Student: How does a binder grip a surface where charged side chains crowd around small nonpolar patches, right beside an exposed strand edge?

Tutor: It has to pair backbone hydrogen bonds and cover those patches without stranding charges away from water. That is the problem posed by this GGDEF domain-containing protein from Chloroflexota. All structures and binding effects here come from computation, and none is a laboratory measurement.

Student: Here is the target: MNQDALQRALLEGAGNPALLDPATGALSREAFILRVEEAAALGARLGYGIAAVVIEVQWPPPGTLLDAVLGELVDRVWAQGRRSDSIARLAVNRLALLLPATDRYGAARTATRLERLLSEPCRVGPRAVWPRLSLKVAGTPAGQPAAAADVLAVVDPC

And here is the starting minibinder, 65 residues long: MEDVDVDEDDFEELLLELLRELEKSPKKKRPVRVRIKDKNGNPYTYDITLRKMKTVVEITITTPR

Modelled complex:
């Protein structure tokens, strides 16, 4: 049983919609920032790096089709990700993934795997949809304290 | 901008090598156009930028349409 999933469900039931994006089930921007700060602090103490990925969907444009595409991308990431990974929606067309205990070389490996995972068409009803994506990945050295702000500057620059 | 040709199965190793080379170099930024052949021999291209920052390395991959 995934205790983190149970805890999120209980908080969601307490009526705090700022924690999740309802269209995709991804974390909110604010929840993600807190997760990055926590992972960076823990990594500094334990000698691990952290990585983050932004996935920006350039097509389809905002609307129901985009929401469906983002939901499928979130589901694919959840199916392949570790329990400790977090995925958030930072903007209408932008997802971000946090990879704790992952340094800059692990970030590069993750970038290649995500590109392949996310390049497959999305099924929206009877349709196959090929979204247009851009990826950006940030990773720290192993065992280096990394300010969460430096990682966030890459994945959430505004 | 550098141009590199690679088979799809070798793309990850190429990216790791580009990163290692950047970290040994005094350069802060390395833009690369990577032309890739998939398993059927069909070509596609990524524009990739690797960048050293104060405490992080940034990799940007622009995927094909």
């Amino acid at each position: 049983m995934n205790q983190d999933a149970l805890q999120r469900a209980l908080l969601e039931g307490a009526g705090n919609p700022a924690l999740l994006d309802p269209a995709t089930g991804a974390l909110s921007r604010e929840a993600f920032i807190l997760r990055v700060e926590e992972a960076a602090a823990l990594g500094a103490r334990l000698g691990y790096g952290i990585a983050a990925v932004v996935i920006e969907v350039q097509w389809p444009p905002p609307g129901t089709l985009l929401d469906a595409v983002l939901g499928e991308l979130v589901d694919r990431v959840w199916a392949q990700g570790r329990r400790s990974d977090s995925i958030a929606r930072l903007a209408v067309n932008r997802l971000a993934l946090l990879l704790p205990a992952t340094d800059r070389y692990g970030a590069a490996r993750t970038a290649t795997r995500l590109e392949r995972l996310l390049s497959e068409p999305c099924r929206v009803g009877p349709r196959a949809v090929w979204p247009r994506l851009s990826l950006k990945v940030a990773g720290t050295p192993a065992g280096q304290p990394a300010a969460a702000a430096d990682v966030l500057a890459v994945v959430d620059p505004c | 901008m550098e141009d590199v040709d690679v088979d799809e199965d070798d793309f990850e190793e190429l990216l790791l090598e580009l990163l290692r080379e950047l970290e040994k170099s005094p350069k802060k930024k390395r833009p690369v156009r990577v032309r890739i052949k998939d398993k059927n021999g069909n070509p596609y291209t990524y524009d990739i930028t690797l960048r050293k920052m104060k405490t992080v390395v940034e990799i940007t991959i622009t995927t094909p349409r």

How do they meet?

Tutor: The binder's first helix lies against the target helix running through R104 to R116, while its fourth strand and the adjoining loop pair with the target's L133 to G139. Residues numbered above 100 are always the target's. Each round changes the parent, meaning the best design so far.

Student: Assuming a variant with T55G and V57T were built, would it beat the starting design?

Tutor: Most likely yes, by prediction, so it becomes the parent. Loop residue 55 gives up its hydrogen bond to D150, and the binder's K54 forms a salt bridge there. On the fourth strand, T57 keeps valine's packing on R104 and backbone bond to G139. Glycine may let the loop settle differently, but neither change is tested alone.

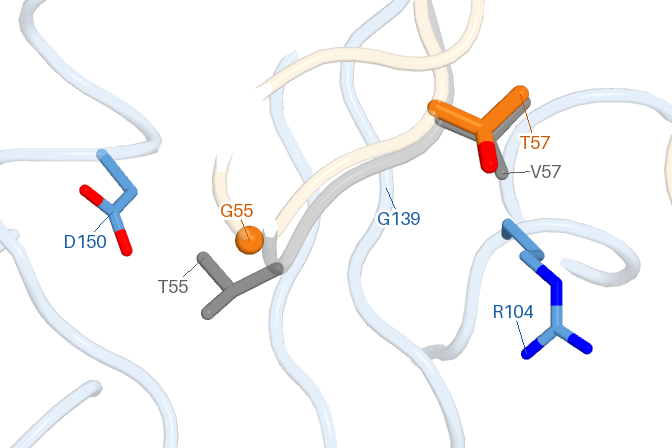
V57T and T55G near target R104, G139 and D150, with old side chains gray, new ones orange and target residues blue. Here and below, any dashes link polar atoms that lie close in one sampled model; a bond that most other predictions lack is treated as absent in the text.

Student: Is a variant with E23W and T57L worse than the parent?

Tutor: Yes, it is predicted to be far worse. On the helix, E23 has a salt bridge to R104 and a hydrogen bond to Y105; tryptophan loses both and rests on R104 and P141. L57 keeps threonine's contacts. Two larger side chains may crowd R104.

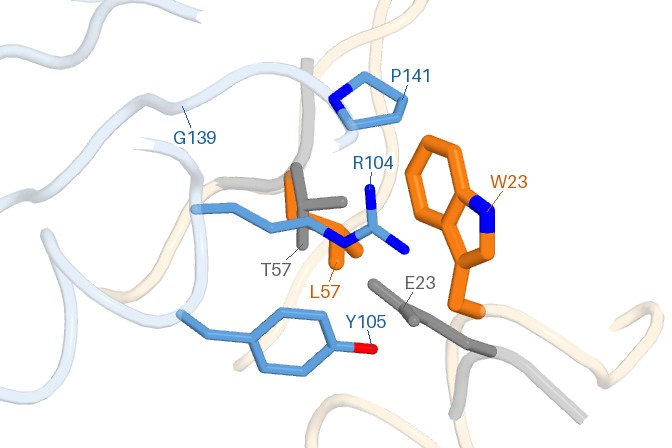
T57L and E23W beside target R104, Y105, G139 and P141.

Student: What do E8N and L19V do to binding?

Tutor: They weaken predicted binding. Early in the helix, neutral N8 loses the salt bridge to R116. Farther along, V19 still contacts R104 and Y105, but valine is shorter than leucine and less suited to a helix, which may contribute.

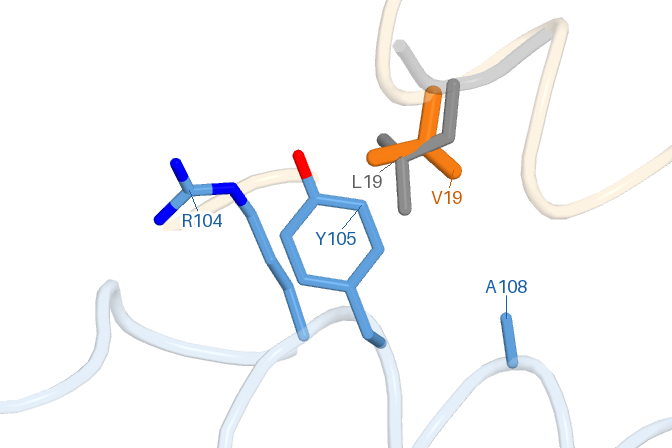
L19V with target R104, Y105 and A108.

Student: Would E8D, E23N and E58D together outperform the parent?

Tutor: Probably not; the prediction falls far short. In the parent, E8 and E23 pair with R116 and R104, and E58 on the fourth strand lies against K136 and V154. All three get shorter, but the variant has no reliable modelled pose, so its contacts cannot explain the loss.

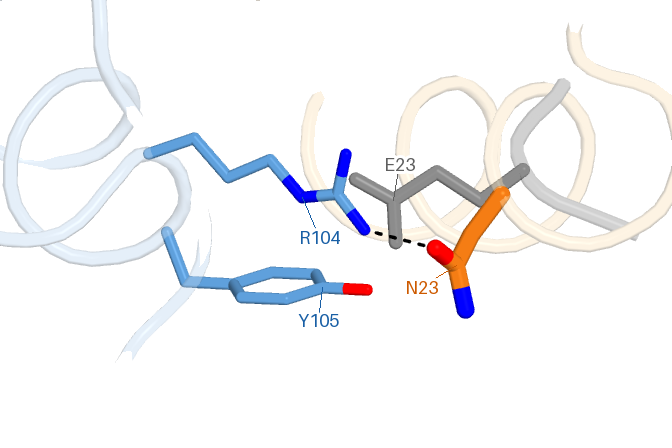
E23N near target R104 and Y105.

Student: Does the combination of E23D, K54P and T63R bind worse?

Tutor: No, it is predicted to bind better, and all three carry forward. D23 retains the salt bridge to R104 and hydrogen bond to Y105, while P54 gives up the bridge to D150. In the terminal loop, T63 only grazes the target, whereas R63 reaches E115 and pairs with its charge. That plausibly helps, as may a new hydrogen bond from the binder's T62 to S134.

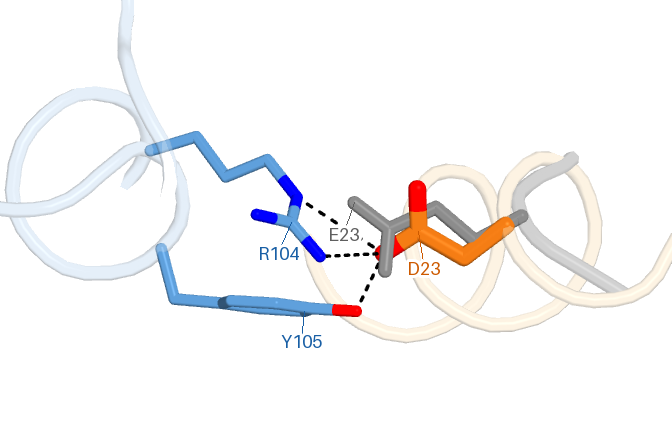
E23D beside target R104 and Y105.

Student: How do E12D, L16V and L19G affect binding?

Tutor: Computed binding weakens. All three shrink the helix's contact face. D12 switches its salt bridge from R113 to R109 and stops packing on R109 and T112. V16 keeps Y105 but loses R109, and G19 has no side chain to cover R104 and Y105. Thinner packing is a likely cause, and glycine also tends to destabilize helices.

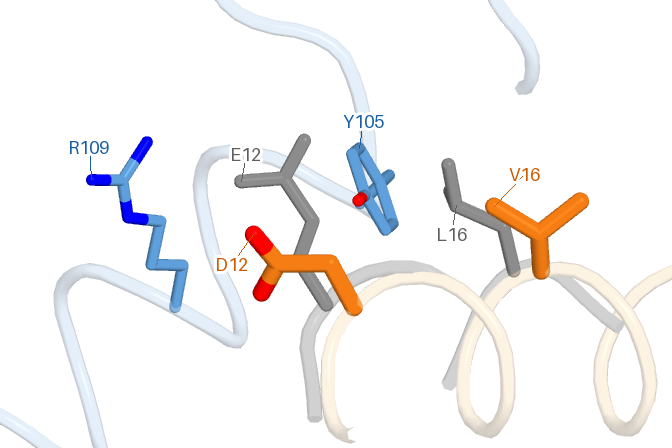
E12D and L16V near target Y105 and R109, with the old binder laid onto the new pose.

Student: If we built E12K with T57S, would it beat the parent?

Tutor: Probably not; they are predicted to be about even, so the parent stays. K12 loses the bridge to R113 and puts a positive charge near R109, though it still packs there. S57 trades packing on R104 for a hydrogen bond. A new bridge from the binder's D38 to R116 may offset the losses.

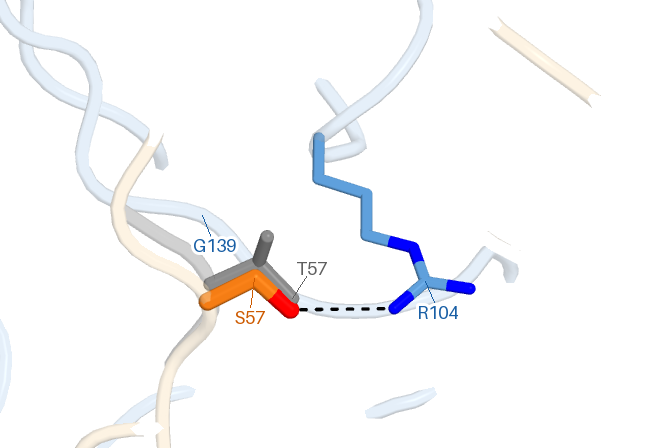
T57S with target R104 and G139.

Student: Is a variant carrying V56I and R63T worse?

Tutor: Yes, the prediction is worse. At the start of the fourth strand, I56 keeps A138 and D150 and gains V151, but loses G139 and V154. T63 gives up the salt bridge to E115, and the T62 bond to S134 disappears. This fits a useful role for R63, although isoleucine could share the blame.

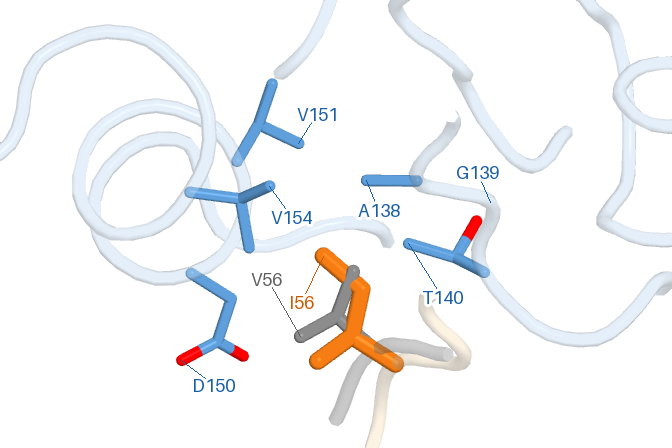
V56I among target A138, G139, T140, D150, V151 and V154.

Student: What happens with E12R, K24E and Y46K?

Tutor: Nothing notable; predicted binding holds steady, and none is kept. R12 loses the bridge to R113 but still packs on R109 and T112. Helix position 24 has no lasting target contact either way. On the third strand, K46 replaces tyrosine's hydrogen bond to E115 with a salt bridge. Gains and losses may cancel.

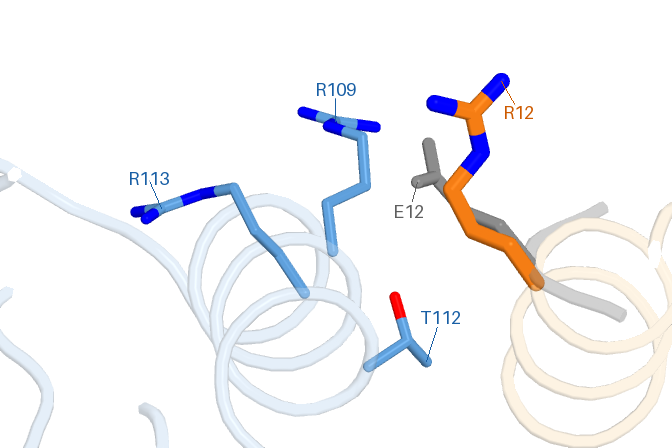
E12R beside target R109, T112 and R113.

Student: Would L15F with L19N come out ahead of the parent?

Tutor: Probably not; it is expected to fall short. On the helix, F15 sits on A108 just as leucine does. N19 hydrogen-bonds to R104 but leaves Y105, and the binder's R20 and D23 also lose contacts with that tyrosine. A small polar group may cover the ring poorly, or phenylalanine may be too bulky.

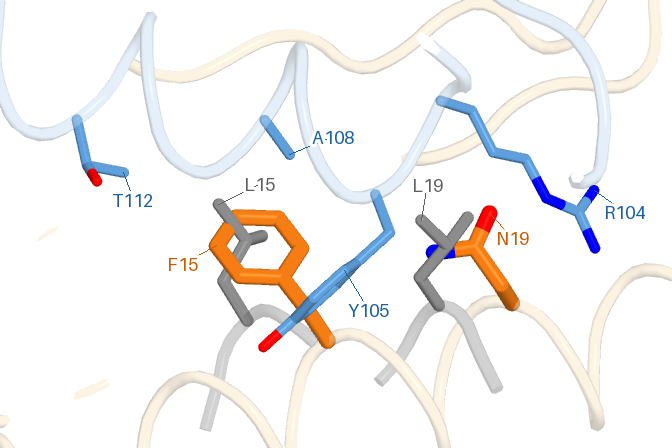
L15F and L19N with target R104, Y105, A108 and T112.

Student: Is the D23I and Y46K variant a weaker binder?

Tutor: No, it is predicted to be stronger and becomes the parent. I23 exchanges aspartate's salt bridge and hydrogen bond for packing on R104 and Y105. Arginine's carbon stem and tyrosine's ring both offer nonpolar surface, and the binder's T57 now supplies a hydrogen bond to R104. K46 again bridges to E115. Its earlier appearance brought no net gain, which hints at I23, but it had different partners then.

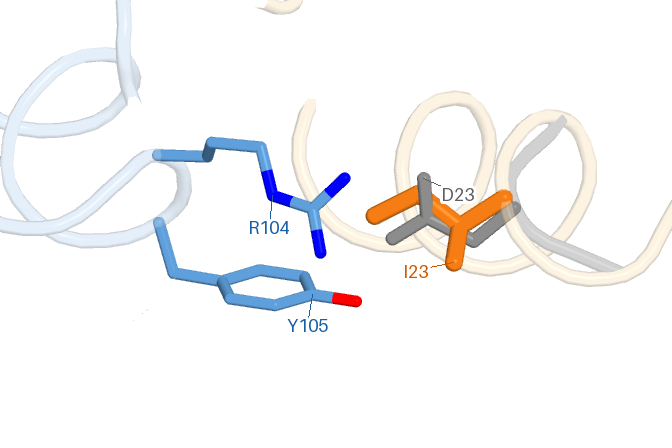
D23I against target R104 and Y105.

Student: What do I23D, K28L and T60L do?

Tutor: They weaken modelled binding. D23 recovers its polar bonds but loses the packing on R104 and Y105, and the T57 bond to R104 goes too. Loop position 28 makes no steady target contact, while L60 on the fourth strand gains packing on K136, which threonine only brushes. This is consistent with a preference for isoleucine at 23, without proving it.

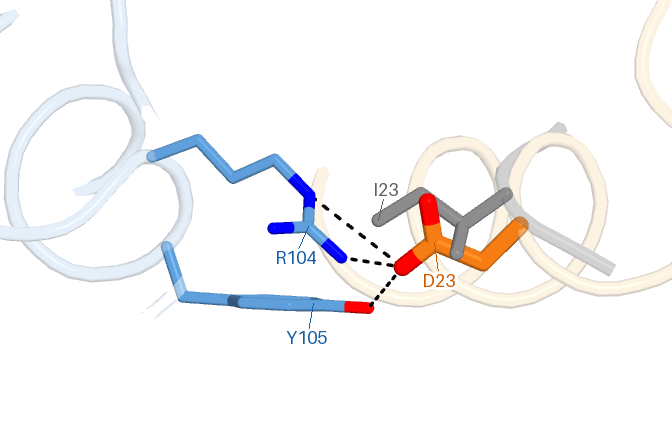
I23D near target R104 and Y105.

Student: Supposing F11L and R20M were made together, would they beat the parent?

Tutor: Probably not; they are predicted to fall far short. On the helix, F11 rests on T112 and R20 on Y105, and both replacements nearly lose touch. The R63 bridge to E115 also disappears. The aromatic ring and long arginine may steady the helix in a way these substitutes cannot.

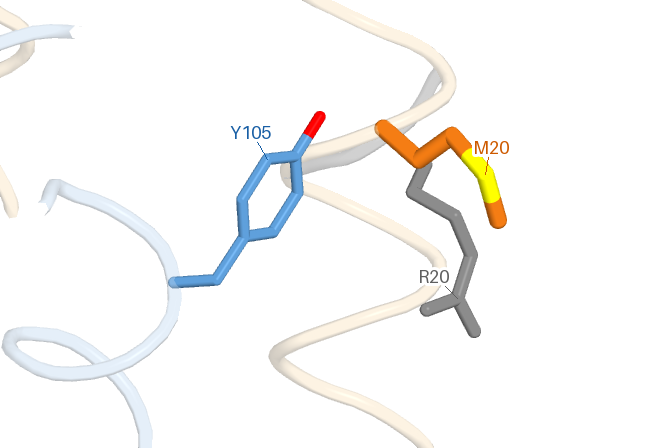
R20M beside target Y105.

Student: Is binding worse with T62V and R65N?

Tutor: No, it is computed to be equivalent, and the parent stays. On the fourth strand, V62 replaces the hydrogen bond to S134 with packing. At the binder's tip, N65 sheds both packing on R132 and the nearby like charge. Each change may be a roughly even trade.

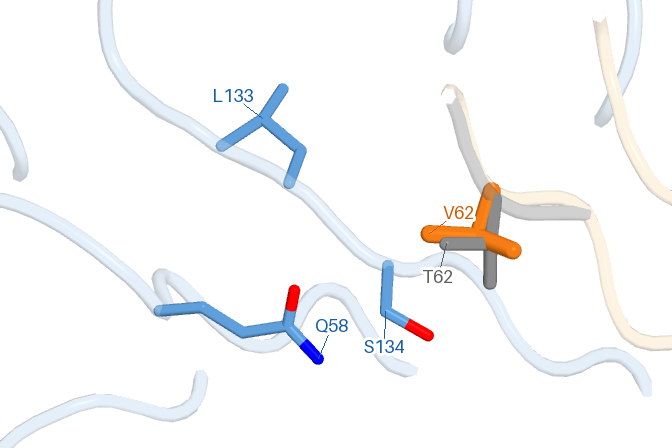
T62V with the target's Q58, L133 and S134.

Student: What is the effect of E8D, L19M and P54Y?

Tutor: Predicted binding weakens sharply. E8 hardly reaches R116 in this parent, while D8 makes a salt bridge and a backbone hydrogen bond there. M19 adds A108 to leucine's contacts, and Y54, like proline, only grazes D150. The binder's K46 ends up near the like charge of R116, and E12 and V56 lose some packing, but the contacts do not readily explain so large a drop.

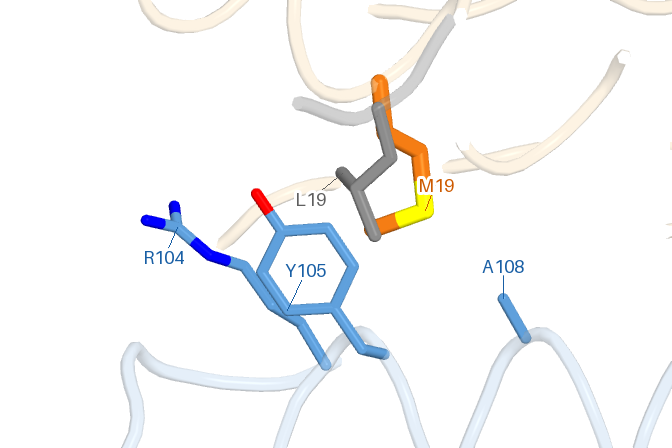
L19M among target R104, Y105 and A108.

Student: Would a design with K24E and T60L beat the parent?

Tutor: Probably not; the prediction has them level, so neither is kept. Position 24 still makes no steady contact. L60 again packs on K136, while the binder's V56 loses A138 and T62 loses its bond to S134. Since T60L is tolerated here, the earlier loss more likely came from I23D or K28L.

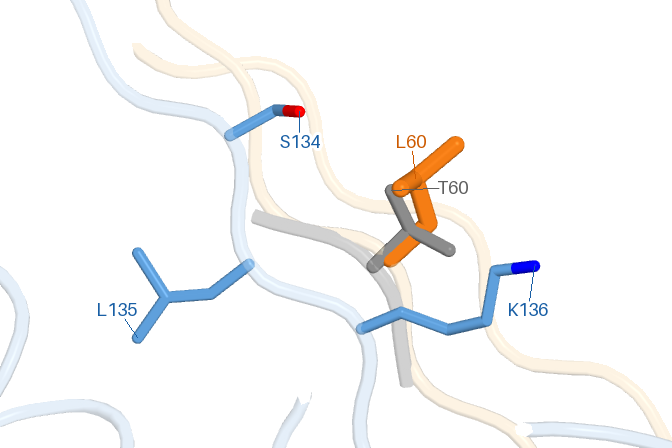
T60L beside target S134, L135 and K136.

Student: Is a variant with E12D, E58K and I61V worse than the parent?

Tutor: Yes, far worse by prediction. D12 stays on T112 but exchanges bridges to R109 and R113 for one to R116. K58 keeps V154 and leaves K136, perhaps because the two lysines repel. On the same strand, V61 preserves the backbone bond to L135. Any of the three could contribute.

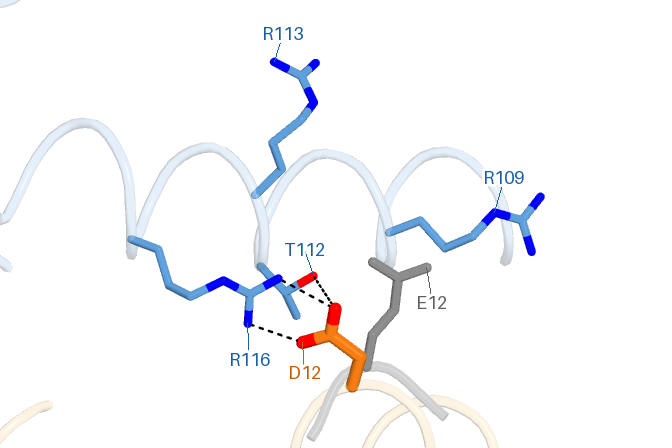
E12D with target R109, T112, R113 and R116.

Student: Which design is best overall?

Tutor: The one carrying E23I, Y46K, K54P, T55G, V57T and T63R relative to the start. It is predicted to bind far better than the starting design, with a confidently modelled interface.

Its sequence is: MEDVDVDEDDFEELLLELLRELIKSPKKKRPVRVRIKDKNGNPYTKDITLRKMPGVTEITITRPR

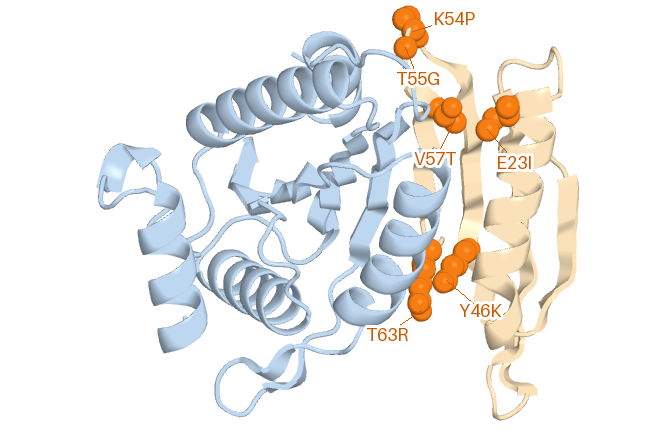
The final complex, with the target pale blue, the binder pale orange and side chains that differ from the start as orange spheres.

Student: So what does this target want from a binder?

Tutor: The predictions favor a well-filled helix face: F11 on T112, L15 on A108, and L16, L19, R20 and I23 around Y105 and the neighboring arginines. Length may matter more than charge at binder position 12, since glutamate, lysine and arginine are all tolerated, while aspartate appears only in weaker designs.

They also favor backbone pairing from binder positions 57, 59 and 61 to G139, V137 and L135, with valine at 56, a small hydroxyl side chain at 57 and glutamate at 58. The positive K46 and R63 suit the target's E115, while positions 24, 60, 62 and 65 appear more forgiving.

They argue against stripping down the helix face, replacing L19, or crowding R104 with bulky groups. Because changes always come in combinations, each of these preferences remains an inference.